# Mutations in a minibinder against a DUF2249 domain-containing protein

The target is a DUF2249 domain-containing protein from Betaproteobacteria.

Target sequence: MNATTIDRIVVPTVPREQRHATIFARFDALAVGGAFEILNDHDPMPLYFQFDQLRAGQFTWDYLQRGPEEFLVRIGRTRAGAAAGAVENCGDDSTSGCACSGT

Starting binder: LLFSEKDYDRIFELLKEAAPKYLVFRRDEKEENEIIFMLMPKDLKDEDNGAALLFHKKGGYIEIERYGYEESEEMASILIRVAREVIESR

Predicted structure:
């Protein structure tokens, strides 16, 4: 058996309304140092910004394949951080879109 | 089209003013020579909803990407309008 057993979510096979919750639940279940992959039919750019917003400093994002028809991204957990959080941190600013509440 | 860092900063500021109901992001992709501006709904419940404006530095061209369904058309319109305003003010 020459295949690595990699946890992979094939995003188009997940019902659209479940995709966000499925992906973030999988990330939150990772041990520090763990990783999983997502396979998508387009660049999952909105998801990257959601991780940057919701899990800043806690994740890695690496394109293993960057199109043109399949996008494979490895998402790793670099440290334990805040629990699965809401986005209210940016909402407290109330200016234009999120500039993120960090420092 | 040739854009400077001042143009990118201005686009980001204008997007924040023009899109108070959306989240506004900027990402510099050095490996791809791109600057990305993204609008997304504030509730972040849909992993694939938003619109992006991509500046390809080496080619000197702009690209618009739409994510999700009909909701992204408003976001794309805002991105296009702000980009045009900055281009025309130069």
């Amino acid at each position: 058996m020459n295949a690595t057993t990699i946890d992979r979510i094939v995003v188009p096979t997940v019902p659209r309304e479940q995709r966000h919750a499925t992906i973030f639940a999988r990330f939150d279940a990772l041990a520090v140092g763990g990783a999983f992959e997502i396979l998508n039919d387009h660049d999952p750019m909105p998801l990257y910004f959601q991780f940057d917003q919701l899990r800043a400093g806690q994740f890695t994002w690496d394109y293993l394949q960057r199109g043109p028809e399949e996008f494979l991204v490895r998402i790793g957990r670099t440290r334990a951080g805040a629990a699965a959080g809401a986005v209210e941190n940016c909402g407290d600013d109330s200016t234009s879109g999120c500039a993120c509440s960090g420092t | 089209l040739l854009f400077s860092e001042k143009d990118y900063d201005r686009i980001f500021e204008l997007l924040k003013e023009a899109a108070p109901k959306y989240l506004v992001f900027r990402r510099d992709e050095k490996e791809e020579n791109e600057i990305i501006f993204m609008l997304m709904p504030k509730d972040l419940k849909d992993e694939d909803n938003g619109a992006a404006l991509l500046f390809h530095k080496k080619g000197g061209y702009i690209e618009i990407e739409r994510y999700g369904y009909e909701e992204s058309e408003e976001m794309a319109s805002i991105l296009i309008r702000v980009a045009r305003e900055v281009i025309e003010s130069r």

All structures and mutational effects described here come from a predictive model, with none measured experimentally.

## The binder's central loop and first strand

The first variant, Asp48Glu, lengthens a loop residue that rests against and hydrogen-bonds to target His42. The calculation disfavors it. Glu48 forms a salt bridge with target Arg19, but binder Glu47 loses its contact with target His20 and its backbone hydrogen bond to target Leu47, suggesting that the extra methylene displaces the loop.

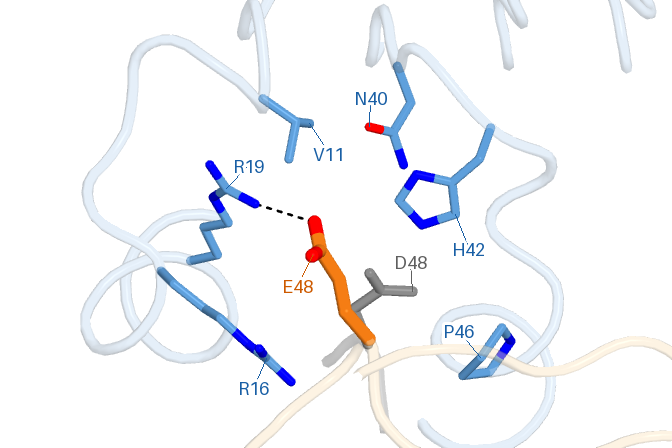
Asp48Glu, with the old side chain in gray, the new one in orange and target residues, including Arg19 and His42, in blue. The close-ups each come from a single predicted structure, whose polar contacts are dashed; the text follows the consensus of the predictions, so the two can differ.

Arg27His alters a first-strand residue lying against target Tyr48 and Phe49. It is predicted to be tolerated, without gain, and is not retained. Histidine touches the same aromatic pair, so arginine's charge seems dispensable.

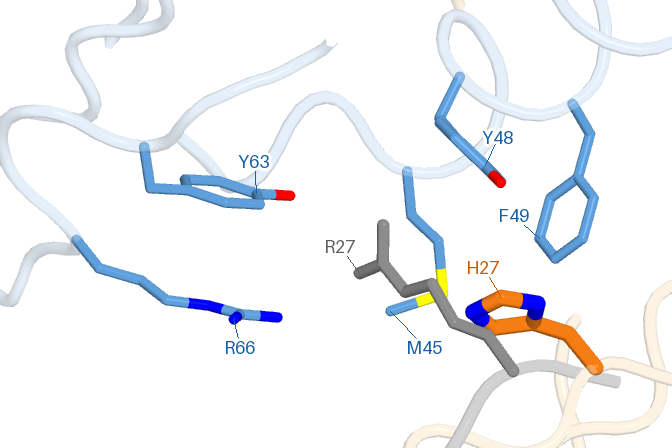
Arg27His beside target Tyr48 and Phe49.

Glu47Ile replaces the loop residue that meets target Arg19, His20 and Leu47. This variant is more likely to bind, by the model, and becomes the incumbent, the design on which further mutations are made. Isoleucine keeps those neighbors without the backbone hydrogen bond. Binder Asp48 now engages target Arg16 and Arg19, and binder Leu54 reaches target Met45, although the salt bridge from binder Glu29 to target Arg66 is lost. A branched hydrophobic group may seat the loop better.

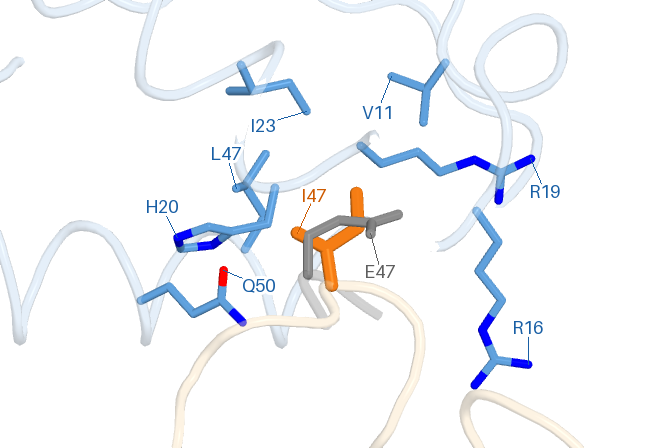
Glu47Ile among target Arg19, His20 and Leu47.

Leu44Phe/Ile47Asp/Glu63Asp changes that isoleucine, a fourth-strand glutamate without steady target contact, and Leu44, which lies against target Gln50, Gln53 and Leu54 and makes a backbone hydrogen bond to target His20. The combination is predicted to be damaging. Phe44 lacks the hydrogen bond, Asp47 no longer touches target Leu47, and binder Asp48 loses both arginines. The loop mutations are the likelier cause, though neither is isolated.

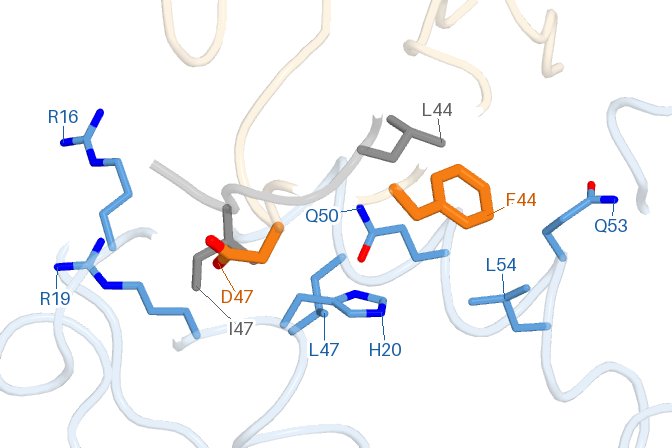
Leu44Phe and Ile47Asp near target His20, Leu47, Gln50 and Gln53.

Arg27His is next made on the Ile47 incumbent, where the arginine still touches target Tyr48 and Phe49. The prediction is essentially unchanged, and Arg27 stays. Histidine again preserves both contacts.

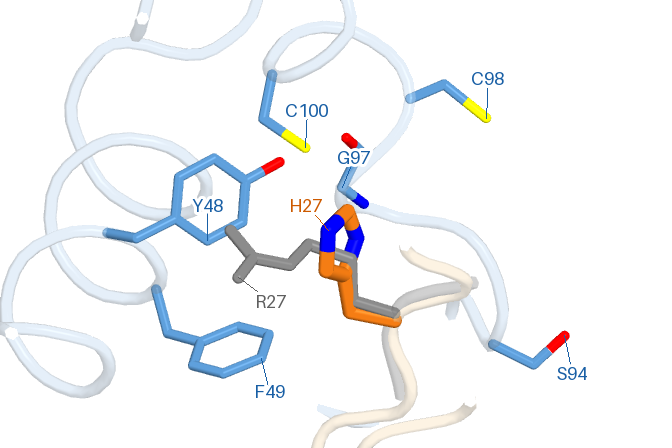
Arg27His near target Tyr48 and Phe49, with the old binder superimposed on the new pose.

Ile47Leu exchanges isomers against target Arg19, His20 and Leu47. By the model, binding becomes less likely. Leucine keeps those partners, while binder Met38 loses target Met45. The position of the branch may matter, but the local contacts do not explain the difference.

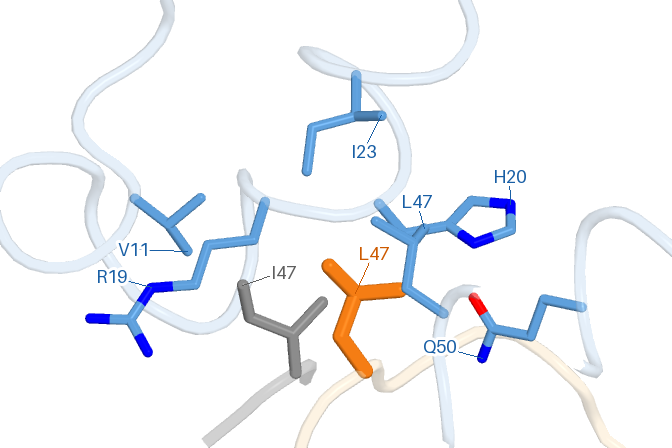
Ile47Leu among target Arg19, His20, Ile23 and Leu47.

Leu44Asn/Asp48Tyr/Tyr67Leu replaces the leucine beside target Gln50, Gln53 and Leu54, the aspartate engaging target Arg16 and Arg19, and a fourth-strand tyrosine covering target His42, Met45 and Pro46. The calculation prefers the incumbent. Asn44 only grazes target Gln50, Tyr48 turns to target Asn40, His42 and Pro44, and Leu67 trades target His42 for Asp43. Lost nonpolar packing and lost charge pairing could both contribute.

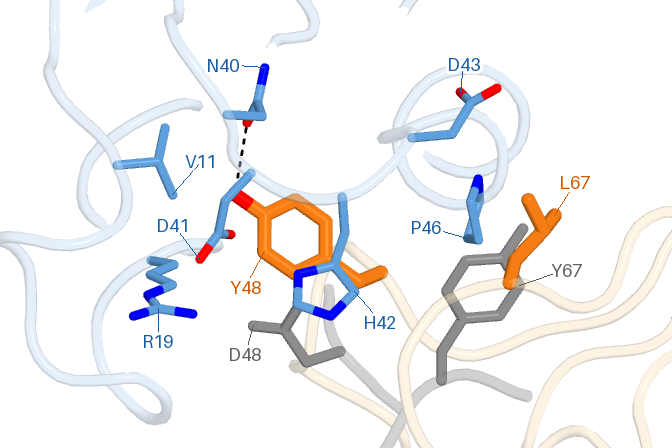
Asp48Tyr and Tyr67Leu near target Asn40, His42, Asp43 and Pro46.

Arg26Ala/Leu44His shortens a residue that only brushes target Phe49 and again replaces the leucine on the target helix bearing Gln50, Gln53 and Leu54. It is strongly disfavored. Ala26 has no steady contact, whereas His44 keeps leucine's partners and adds a hydrogen bond to target Gln53. Binder Asp48 loses its backbone hydrogen bond to target Arg16, and binder Leu54 leaves target Met45. Partly burying a polar ring may be costly, but an effect of Ala26 cannot be excluded.

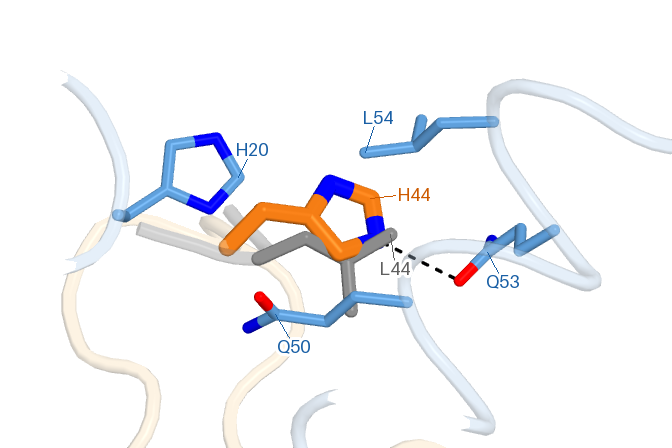
Leu44His against target His20, Gln50, Gln53 and Leu54.

Met40Asp/Ile47Glu places acids at a second-strand site touching target Pro46, Phe49 and Gln50, and at the loop site beside target Leu47. The predicted damage is severe. The model cannot place the binder reliably, so no new contacts can be assigned. Since the starting design accommodates Glu47, a charge against the nonpolar proline and phenylalanine is a plausible additional penalty.

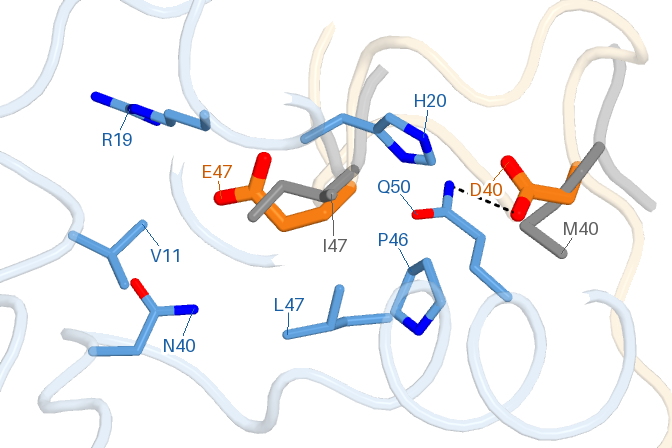
Met40Asp and Ile47Glu with target His20, Pro46, Leu47 and Gln50.

Asp48Arg reverses the charge of the residue that contacts target Arg16 and forms a salt bridge with target Arg19. This variant is far less likely to bind, by the model, and its placement is also uncertain. Repulsion from the target's arginines is a reasonable explanation.

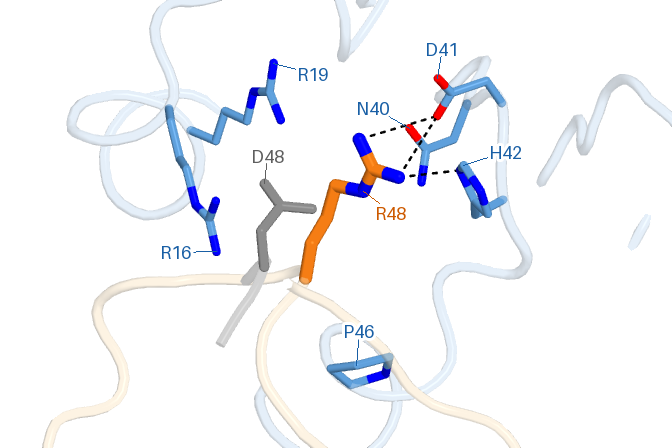
Asp48Arg with target Arg16, Arg19 and His42.

Asn49Leu changes a loop residue in glancing contact with target Arg16. It is predicted to be advantageous and joins Ile47 in the incumbent. Leu49 only skims target Arg16 and Pro46, while binder Asp48 loses its backbone hydrogen bond and binder Leu54 its contact with target Met45. These contacts leave the gain unexplained.

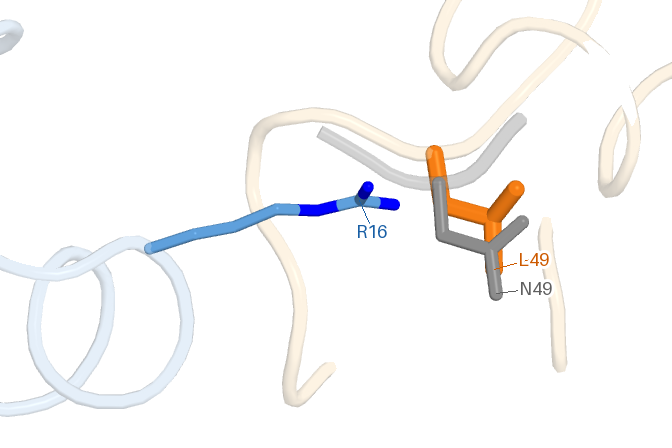
Asn49Leu beside target Arg16.

Phe25Leu/Arg27His alters the first strand, where Phe25 touches target Phe49 and Gln53, and Arg27 touches target Tyr48 and Phe49. The calculation favors the pair, and both are carried forward. Each new residue keeps its predecessor's partners. Because Arg27His alone is neutral in earlier backgrounds, a better fit of Leu25 is plausible, although it is not tested separately.

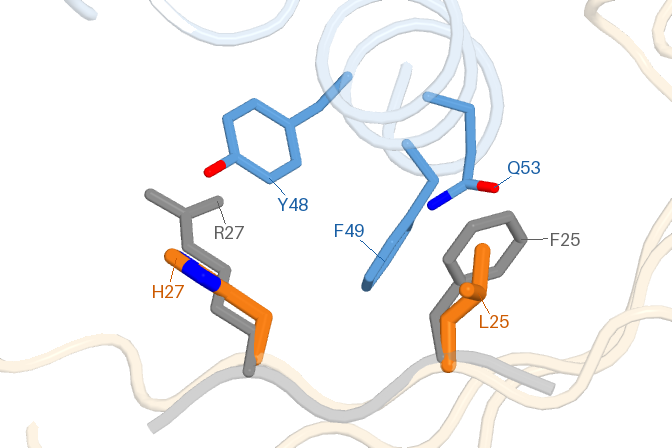
Phe25Leu and Arg27His against target Tyr48, Phe49 and Gln53.

## The central loop and the interface rim

Asp48Gln/Gly68Gln neutralizes the partner of target Arg19 and adds a side chain where glycine lightly meets target Arg16. The model rates binding as much less likely. Gln48 still touches both arginines, but a hydrogen bond replaces the salt bridge. Gln68 lies against target Arg16, and binder Tyr67 loses target His42. Loss of the charge, of glycine's backbone freedom, or of both may be responsible.

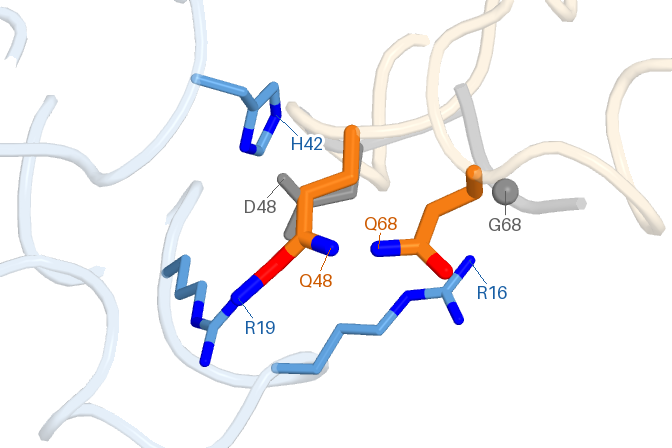
Asp48Gln and Gly68Gln near target Arg16, Arg19 and His42.

Ile47Tyr introduces an aromatic ring at the site bounded by target Arg19, His20 and Leu47. It is predicted to be highly damaging. Tyrosine additionally reaches target Val11, Ile23 and Asn40, hydrogen-bonding to the last, while binder Asp48 loses target Arg16. Despite its wider reach, the ring may be too bulky for the loop to sit well.

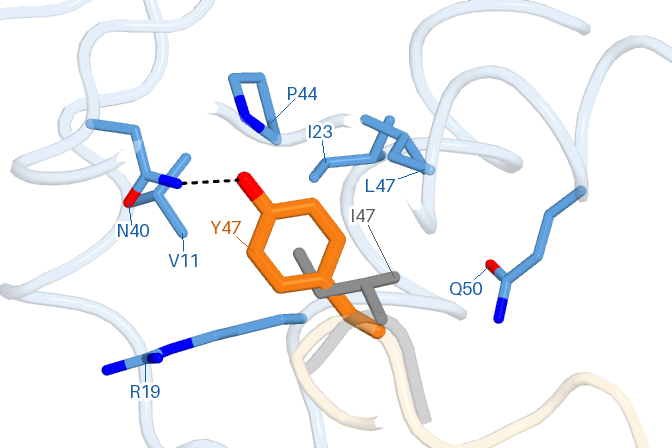
Ile47Tyr among target Val11, Arg19, Ile23, Asn40 and Leu47.

Glu32Met/Met40Leu/Glu65Arg changes a loop glutamate paired with target Arg66, the methionine now touching target Pro46 and Phe49, and a fourth-strand glutamate with no steady partner. Favored by the calculation, this variant becomes the incumbent. Met32 stays against target Arg66 without the salt bridge, Leu40 keeps only target Pro46, and Arg65 forms a salt bridge with target Asp43. The new charge pair may outweigh the losses, but the individual contributions are unresolved.

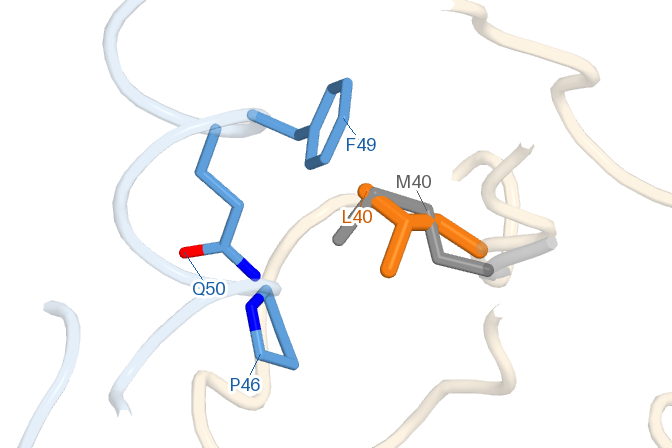
Met40Leu near target Pro46, Phe49 and Gln50.

Leu49Tyr/Glu71Asp enlarges the residue skimming target Arg16 and Pro46, and shortens a second-helix glutamate that forms a salt bridge with target Arg16. The pair is disfavored and is not kept. Tyr49 remains peripheral and Asp71 has no steady contact, although binder Asp48 gains a hydrogen bond to target His42. Aspartate is probably too short to reach the arginine, though the tyrosine may also carry a cost.

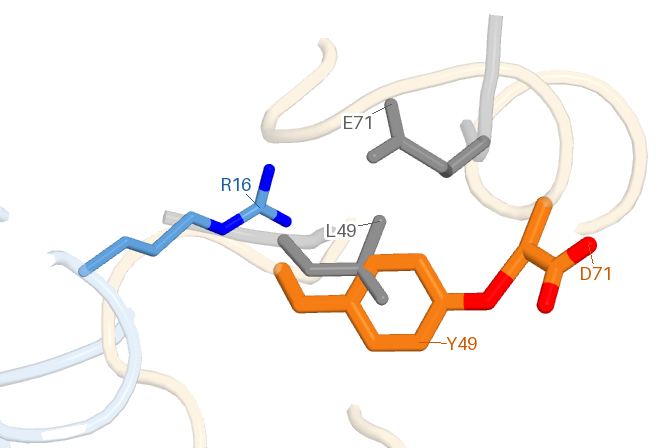
Leu49Tyr and Glu71Asp around target Arg16.

## The interface as a whole

The best design carries Phe25Leu/Arg27His/Glu32Met/Met40Leu/Glu47Ile/Asn49Leu/Glu65Arg. By the model, it is far more likely to bind than the starting design, and its interface is predicted with confidence.

Final binder: LLFSEKDYDRIFELLKEAAPKYLVLRHDEKEMNEIIFMLLPKDLKDIDLGAALLFHKKGGYIEIRRYGYEESEEMASILIRVAREVIESR

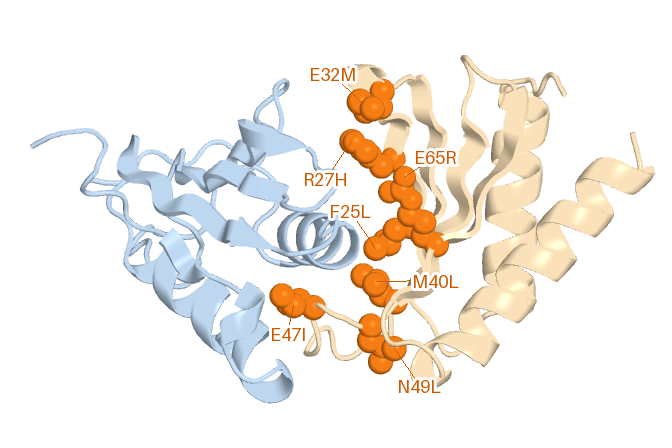
The final complex, with the target in pale blue, the binder in pale orange and side chains that differ from the start as orange spheres.

The predictions favor a largely nonpolar sheet over target Met45, Pro46 and Phe49, supplied here by binder Leu25, Ile36, Met38, Leu40 and Tyr67. Binder position 27 accepts arginine or histidine. In the binder's central loop, they favor leucine at 44 against target Gln50, Gln53 and Leu54, isoleucine at 47 against target Arg19, His20 and Leu47, and aspartate at 48 beside target Arg16 and Arg19. Leucine is also preferred to asparagine at 49, for unclear reasons. At the rim, the favored design pairs binder Arg65 with target Asp43, binder Asp46 and Glu71 with target Arg16, and binder Glu31 with target Arg66.

The calculations argue against lengthening Asp48 or reversing its charge, and against glutamate, leucine or tyrosine at binder position 47. On the weaker evidence of combined mutations, they also discourage an acid at 40, a neutral residue at 48, a shorter acid at 71, and phenylalanine, asparagine or histidine at 44. Side-chain shape and complementary charge appear to matter more than added contacts.